The target is the resolvase/invertase-type recombinase catalytic domain-containing protein from Kribbella antibiotica.

Target sequence: MKVVAYARWLEHLSETDIGEIQSKLFRAAHSRGLTVHYMFIDEPEGQHIFDIAISQLTRDGKKYFIVPSLEHLNHIEWGSPLKVVERLTFHKVEVIIVPQ

Starting nanobody, numbered sequentially along the chain: EVQLVESGGGLVQAGGSLRLFCAASGFTVSNYMMAWLRQAPGKRREWVALIPSDGRIDYADSVKDRFTISRDNAKNTVSLQMNSLKPEDTAIYFCARFGVFYRNLWGQGTQVTVSS

Folding the sequences together gives this model.
């Protein structure tokens, strides 16, 4: 089982905002009986940290990908955030989008 | 203060070898995922090798069997042994740290140039 949390440091977010996002992601995992293995924070645009996060979601076993909202899946070359979720779901990754 | 400093870059002929070093200060490398990434001119940054705290090493397909990431806990360093180098391996190589907290840490990078 592998649990990965991912977010983008969007330009409008302060360090305090990122800390609060991290707390929300940890609580969402905890409420589901999951322990986050890595927290990945990407730049406002780009994809190289997303690629590392995806590399940690191995073939066998249960796989979880936790994000604070669809906004954090913008700028992924796979398409819109919903297409990103669709592709991850096709590869048997459970995507958790934390309620606001 | 936490810091990563890369070294060992340079010019090497195709087929040659080079060893990169990443010195960490302010934290213990074995407690985190340490990684090497690279960025070639005009291309996006890509990950190359990962050494998680639990030791399950992973490599990008393009460097598998040619590159070896390792960790020296006594020196608090991570290194990348690069063998059978190709011109397409030419890039700035960055060391990075990932953990359960939001702050990623990056070094300034070291240039590797592979001539044909």
């Amino acid at each position: 089982m592998k649990v990965v949390a991912y977010a983008r440091w969007l330009e409008h977010l302060s360090e305090t905002d990122i800390g609060e996002i991290q707390s929300k992601l940890f609580r969402a995992a905890h409420s589901r009986g999951l322990t986050v293995h890595y927290m990945f924070i990407d730049e406002p645009e780009g994809q190289h940290i997303f690629d590392i996060a995806i590399s940690q979601l191995t073939r066998d076993g249960k796989k979880y990908f936790i994000v604070p909202s669809l906004e954090h899946l913008n700028h992924i070359e796979w398409g819109s955030p919903l297409k990103v979720v669709e592709r991850l779901t096709f590869h048997k990754v459970e995507v958790i989008i934390v309620p606001q | 203060e936490v810091q990563l400093v890369e070294s060992g870059g340079g010019l090497v002929q195709a087929g040659g070898s080079l060893r990169l070093f990443c010195a960490a200060s302010g934290f213990t490398v074995s407690n985190y995922m340490m990684a090497w990434l690279r960025q070639a001119p005009g291309k996006r940054r890509e990950w190359v090798a990962l050494i998680p705290s639990d030791g399950r090493i992973d490599y990008a397909d393009s460097v598998k069997d040619r590159f070896t990431i390792s960790r020296d806990n006594a020196k608090n360093t991570v290194s990348l042994q690069m063998n059978s180098l190709k011109p397409e391996d030419t890039a700035i190589y960055f060391c990075a740290r990932f953990g359960v907290f939001y702050r990623n840490l990056w070094g300034q990078g070291t240039q590797v140039t592979v001539s044909s």

Every structure and outcome here is a model's prediction, not a laboratory measurement.

## Step 1: M33→D

The binder's M33, in CDR1, rests against target Y38, F40 and Q56. With aspartate there, predicted binding is far weaker, and the starting design remains the incumbent. The model cannot place the variant reliably, probably because a short, charged side chain is costly to bury against aromatic rings.

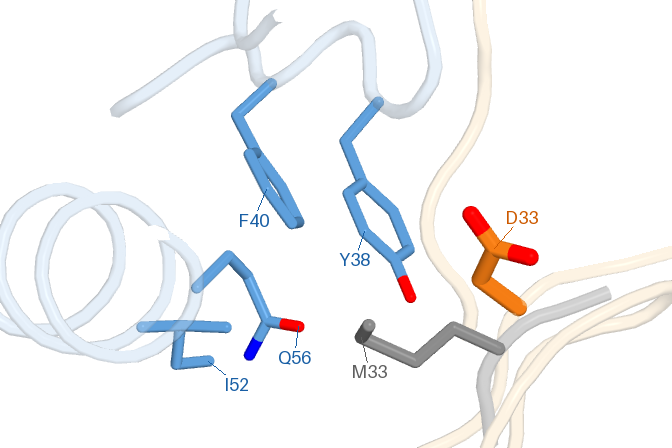
M33→D beside target Y38, F40, I52 and Q56, with the old side chain gray, the new one orange and target residues blue. Dashes in these pictures mark polar contacts in a single prediction; only those that persist from model to model count as bonds in the text.

## Step 2: F98→Y + N104→Y

In CDR3, F98 contacts target F40, I49 and I52, while N104 hydrogen-bonds to the backbone of target I41. The double tyrosine variant ranks far worse and is dropped. No dependable complex emerges. A hydroxyl in a nonpolar patch or extra bulk at 104 could be responsible, and this step cannot separate them.

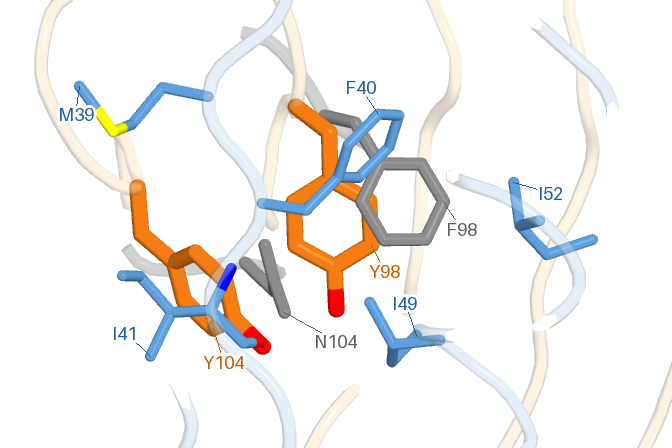
F98→Y + N104→Y with target M39, F40, I41, I49 and I52.

## Step 3: F101→M + Y102→Q

The binder's F101 only grazes target Q22 and M39. Its neighbor Y102 lies against target W9, E15, I18, Q22 and I41, hydrogen-bonding to E15 and, through its backbone, to Q22. The pair comes out behind in the prediction.

M101 reaches target F26 and binder R103 meets target W9, but Q102 keeps only a faint contact with Q22. Losing the tyrosine's broad footprint plausibly outweighs the gains, though neither swap is tested alone.

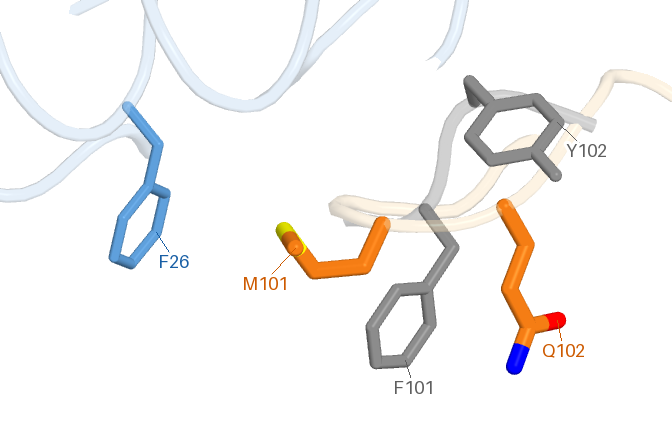
F101→M + Y102→Q near target F26, with the old binder laid onto the new pose.

## Step 4: L50→Y

L50, in CDR2, touches target I52. With tyrosine in its place, the design is far less likely to bind, by the model, and has no trustworthy pose. A rigid aromatic ring may be unable to reproduce leucine's fit against I52.

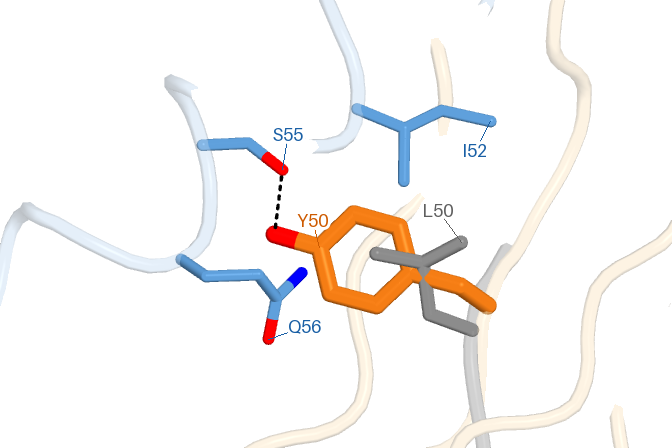
L50→Y with target I52, S55 and Q56.

## Step 5: D54→S

D54, also in CDR2, brushes target K2. Serine ranks worse, so aspartate stays. S54 has no consistent partner, and CDR3 loses both the backbone bond from G99 to target M39 and the contacts of Y102 with target E15. Removing a negative charge near K2 may cost some attraction, but the local contacts do not explain the changes in CDR3.

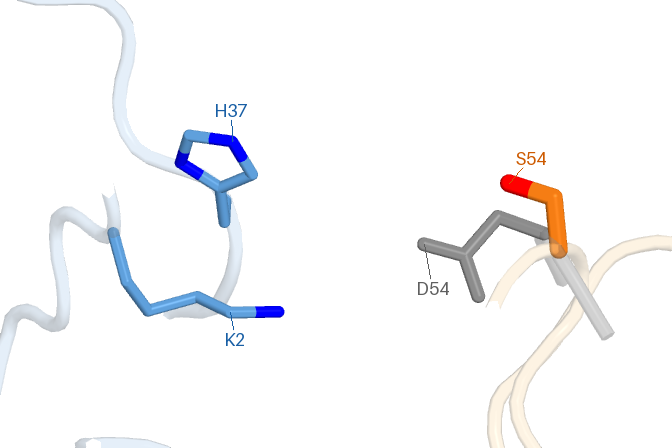
D54→S with target K2 and H37.

## Step 6: Y102→S + N104→D

These swaps replace the binder tyrosine that spans target W9, E15, I18, Q22 and I41, and the asparagine bonded to the I41 backbone. Predicted binding is much weaker than the incumbent's, and the placement becomes uncertain. Serine cannot cover the ring's surface, and aspartate lacks asparagine's side-chain hydrogen-bond donor, so either could contribute.

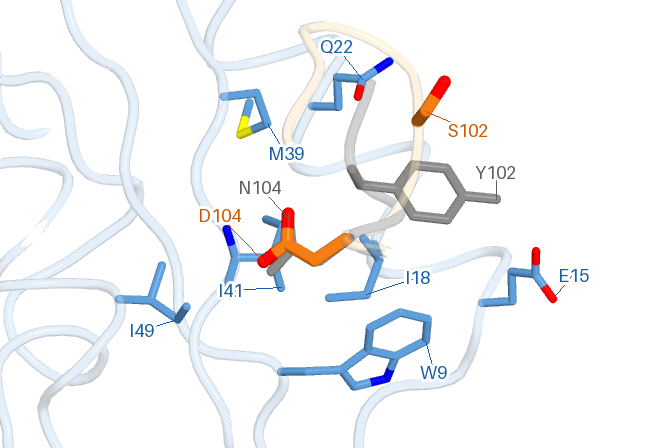
Y102→S + N104→D laid onto the earlier design's pose, with target W9, E15, I18, Q22 and I41.

## Step 7: F98→Y

This swap adds just a hydroxyl to the binder ring that sits among target F40, I49 and I52. It comes out far behind in the prediction, with no settled binding mode. The likely cost is burying a polar group among nonpolar side chains. F98→Y is thus enough to produce a loss like that of step 2, while the effect of N104→Y remains unknown.

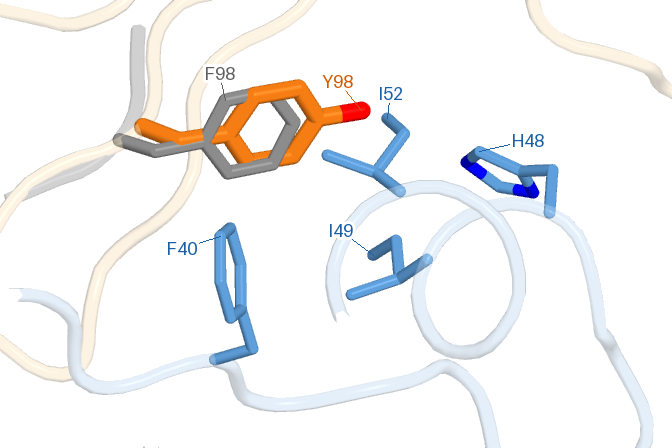
F98→Y with target F40, H48, I49 and I52.

## Step 8: M33→I

Isoleucine replaces the binder methionine lying on target Y38, F40 and Q56. The variant ranks far worse, and the model finds no convincing complex. Being nonpolar is evidently not enough here. Isoleucine branches right beside the backbone, which may crowd a space that methionine threads through.

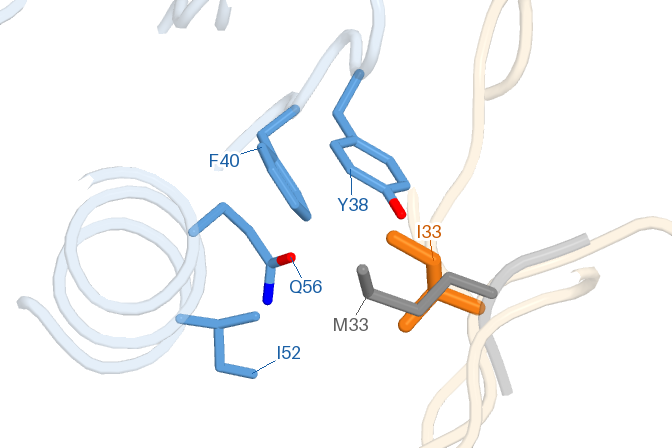
M33→I with target Y38, F40, I52 and Q56.

## Step 9: Y102→V + R103→N

Both binder residues engage target E15: R103 through a salt bridge, and Y102 through a hydrogen bond within its wider footprint. By the model, the variant is much less likely to bind. Its pose is too uncertain to read, but giving up the ring and the positive charge together probably loosens CDR3's hold on this helix.

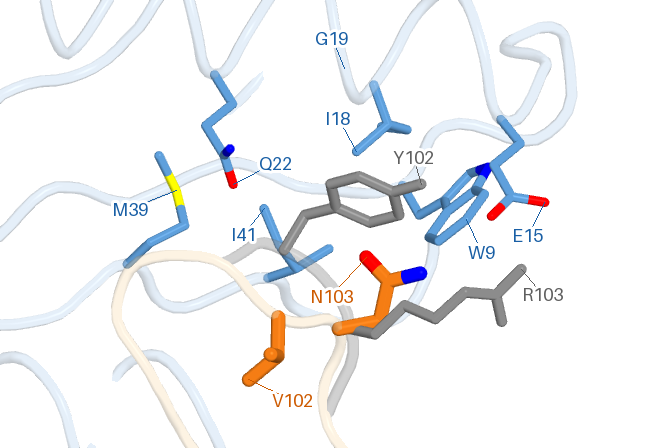
Y102→V + R103→N laid onto the earlier design's pose, with target W9, E15, I18, G19 and Q22.

## Step 10: L50→T

Threonine takes the place of the binder leucine next to target I52. Predicted binding is far weaker, with no reliable pose, and the starting design is still the incumbent. Threonine is shorter and more polar, so it may, like tyrosine, be a poor match for the aliphatic surface of I52.

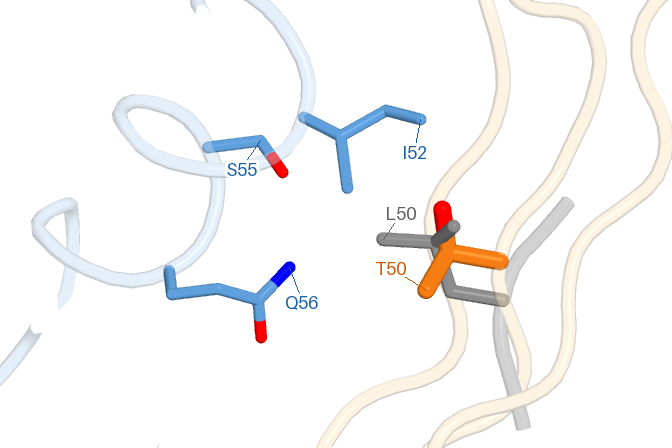
L50→T with target I52, S55 and Q56.

## Step 11: M33→L

The binder methionine contacting target Y38, F40 and Q56 now becomes leucine. This design ranks better and becomes the incumbent.

L33 touches the same residues, so the partners alone do not explain the gain. Leucine may fill the space with less flexibility to lose on binding. Alongside aspartate and isoleucine, it suggests that the site prefers a nonpolar side chain with no branch at the beta carbon.

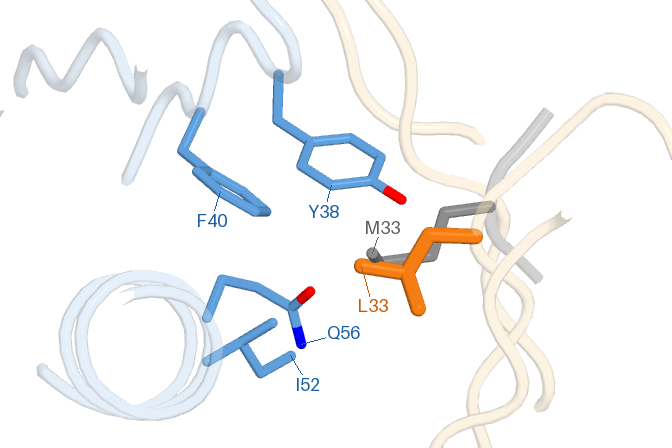
M33→L with target Y38, F40, I52 and Q56.

## Step 12: S53→D

S53, in CDR2, has no stable target contact in the incumbent, although its backbone bonds to target Y38 in the starting design. Aspartate comes out ahead in the prediction and is carried forward with L33. D53 hydrogen-bonds to target H37 and Y38, suggesting that its carboxylate reaches donors that serine's short side chain does not.

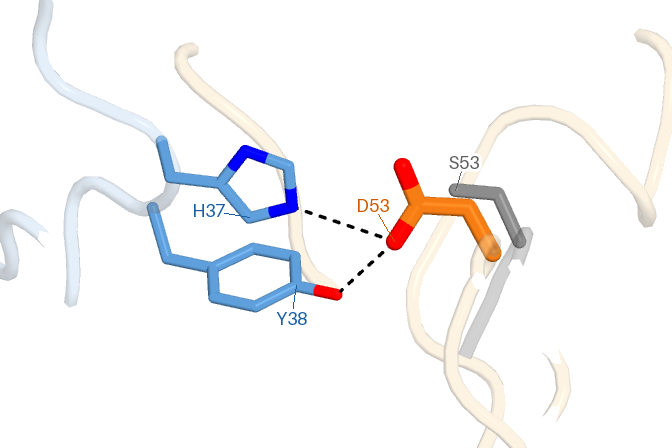
S53→D with target H37 and Y38.

## Step 13: P52→D + V100→A

The binder's P52 skims target Y38, Q56 and R59. V100 leans on target F26 and bonds through its backbone to target Q22. Predicted binding is stronger, and both swaps join the incumbent.

D52 forms a salt bridge with R59, while A100 keeps the Q22 bond but leaves F26. Elsewhere, binder D54 gains a salt bridge to target K2, and the backbone of binder R45 bonds to target H48. Binder R44 loses its salt bridge to target E77, and binder W106 its contact with H48. Better charge pairing around CDR2 is a plausible cause, but neither swap can be credited alone.

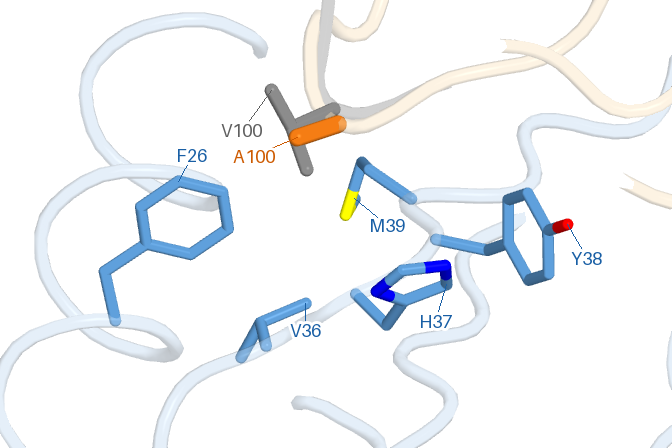
V100→A with target F26, V36, H37, Y38 and M39.

## Step 14: A35→P + R56→V

The binder's A35 just reaches target I52. R56 hydrogen-bonds to target T58 and the S55 backbone, while lying against the like-charged target R59. The variant ranks about the same, and the incumbent is kept.

P35 sits against I52, and V56 retains the R59 contact without the hydrogen bonds. Other contacts shuffle: for example, binder L33 trades target I52 for F40, binder L50 leaves I52, and binder A100 gains a backbone bond to target H37. Relief of charge repulsion and the new contacts may roughly offset the losses.

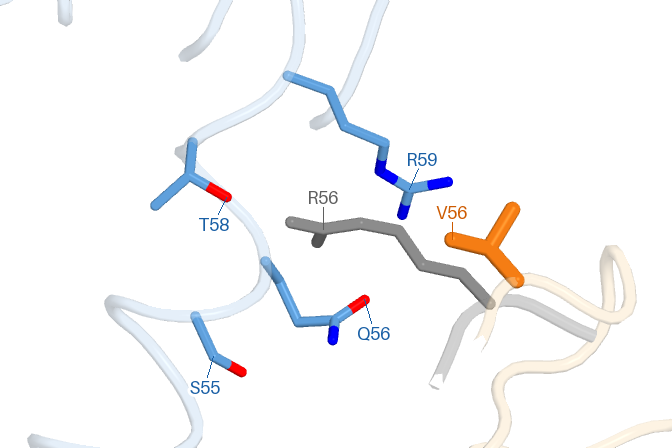
R56→V with target S55, Q56, T58 and R59.

## Step 15: G99→E

G99, in CDR3, pairs backbone to backbone with M39 on a target strand. Glutamate makes the design far less likely to bind, by the model, and is discarded.

The backbone bond survives, but the binder loses its R45 bond to target H48, its L50 contact with I52 and its Y102 contact with G19. Fitting a charged side chain so near the strand may shift the whole binder, although these changes hardly explain the size of the drop.

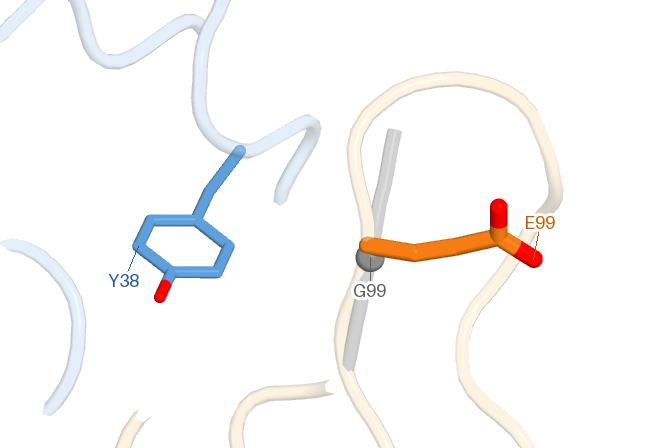
G99→E with target Y38.

## Step 16: D52→E

This swap lengthens by one carbon the binder side chain that forms a salt bridge with target R59. It comes out behind in the prediction, so D52 stays.

E52 keeps that bridge, adds another to target K2, and both touches and hydrogen-bonds to target Y38. However, binder R45 and L50 lose their links to target H48 and I52. The longer side chain may gain local contacts at the expense of the overall fit.

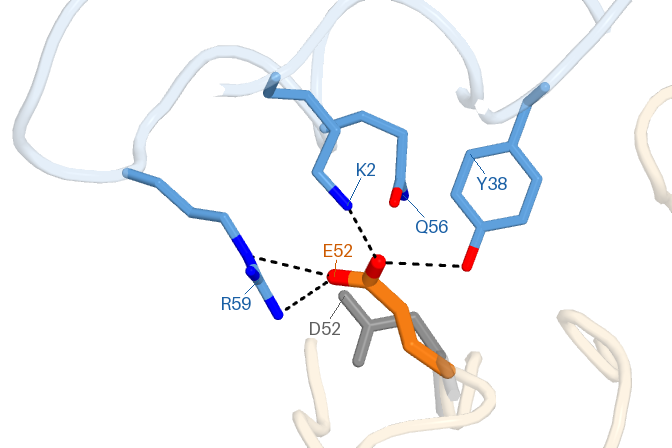
D52→E with target K2, Y38, Q56 and R59.

## Step 17: L50→R + R103→T

In the incumbent, L50 meets target I52 and R103 forms a salt bridge with target E15. The pair ranks worse and is not kept.

R50 rests on target S55 and hydrogen-bonds to it, while T103 finds no lasting partner. Among other shifts, binder D52 trades its R59 salt bridge for a bond to target Q56, and binder Y102 loses packing against target G19 and Q22. The lost salt bridges and packing probably outweigh the new bonds, though the swaps' shares are unknown. Flexible arginine may adapt at 50 where tyrosine and threonine cannot.

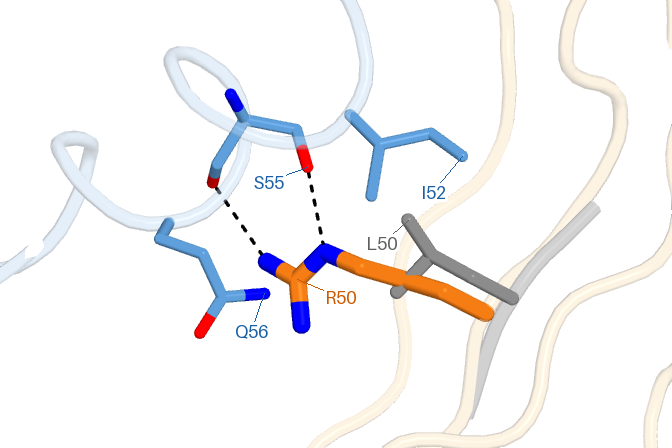
L50→R with target I52, S55 and Q56.

## The resulting design

The best design is the incumbent from step 13, carrying M33→L + P52→D + S53→D + V100→A. It ranks far better than the start, and its interface is predicted with confidence.

Final sequence: EVQLVESGGGLVQAGGSLRLFCAASGFTVSNYLMAWLRQAPGKRREWVALIDDDGRIDYADSVKDRFTISRDNAKNTVSLQMNSLKPEDTAIYFCARFGAFYRNLWGQGTQVTVSS

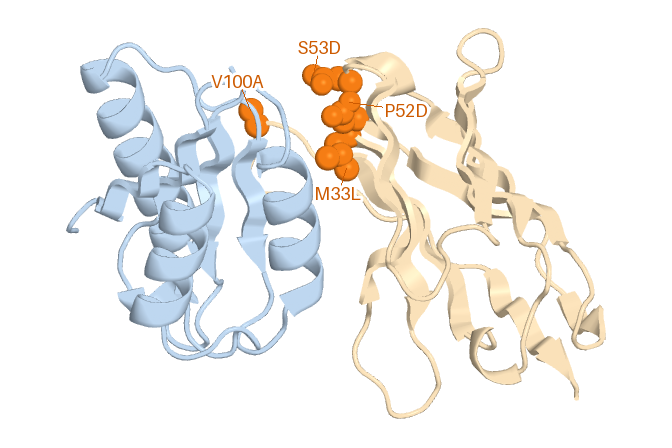
The whole final complex, with the target pale blue, the binder pale orange and side chains that differ from the start as orange spheres.

## What this target wants

The predictions favor a closely fitted nonpolar center. Binder L33, L37, W47, L50 and F98 gather around target I52, with F98 also covering F40 and joining binder W106 at I49. Of the residues tried, leucine does best at 33 and 50, and phenylalanine at 98. The framework positions are untested.

In CDR3, they favor glycine at 99 against the target's M39 backbone, tyrosine at 102 along the helix from E15 to Q22, and arginine at 103 opposite E15. The evidence for 102 and 103 comes only from paired swaps.

In CDR2, they favor short acidic side chains at 52, 53 and 54, facing target K2, H37, Y38 and R59.

The predictions argue against charge or beta branching at 33, a hydroxyl on the ring at 98, tyrosine or threonine at 50, and glutamate at 99. They also disfavor lengthening D52 to glutamate, even though that adds local contacts.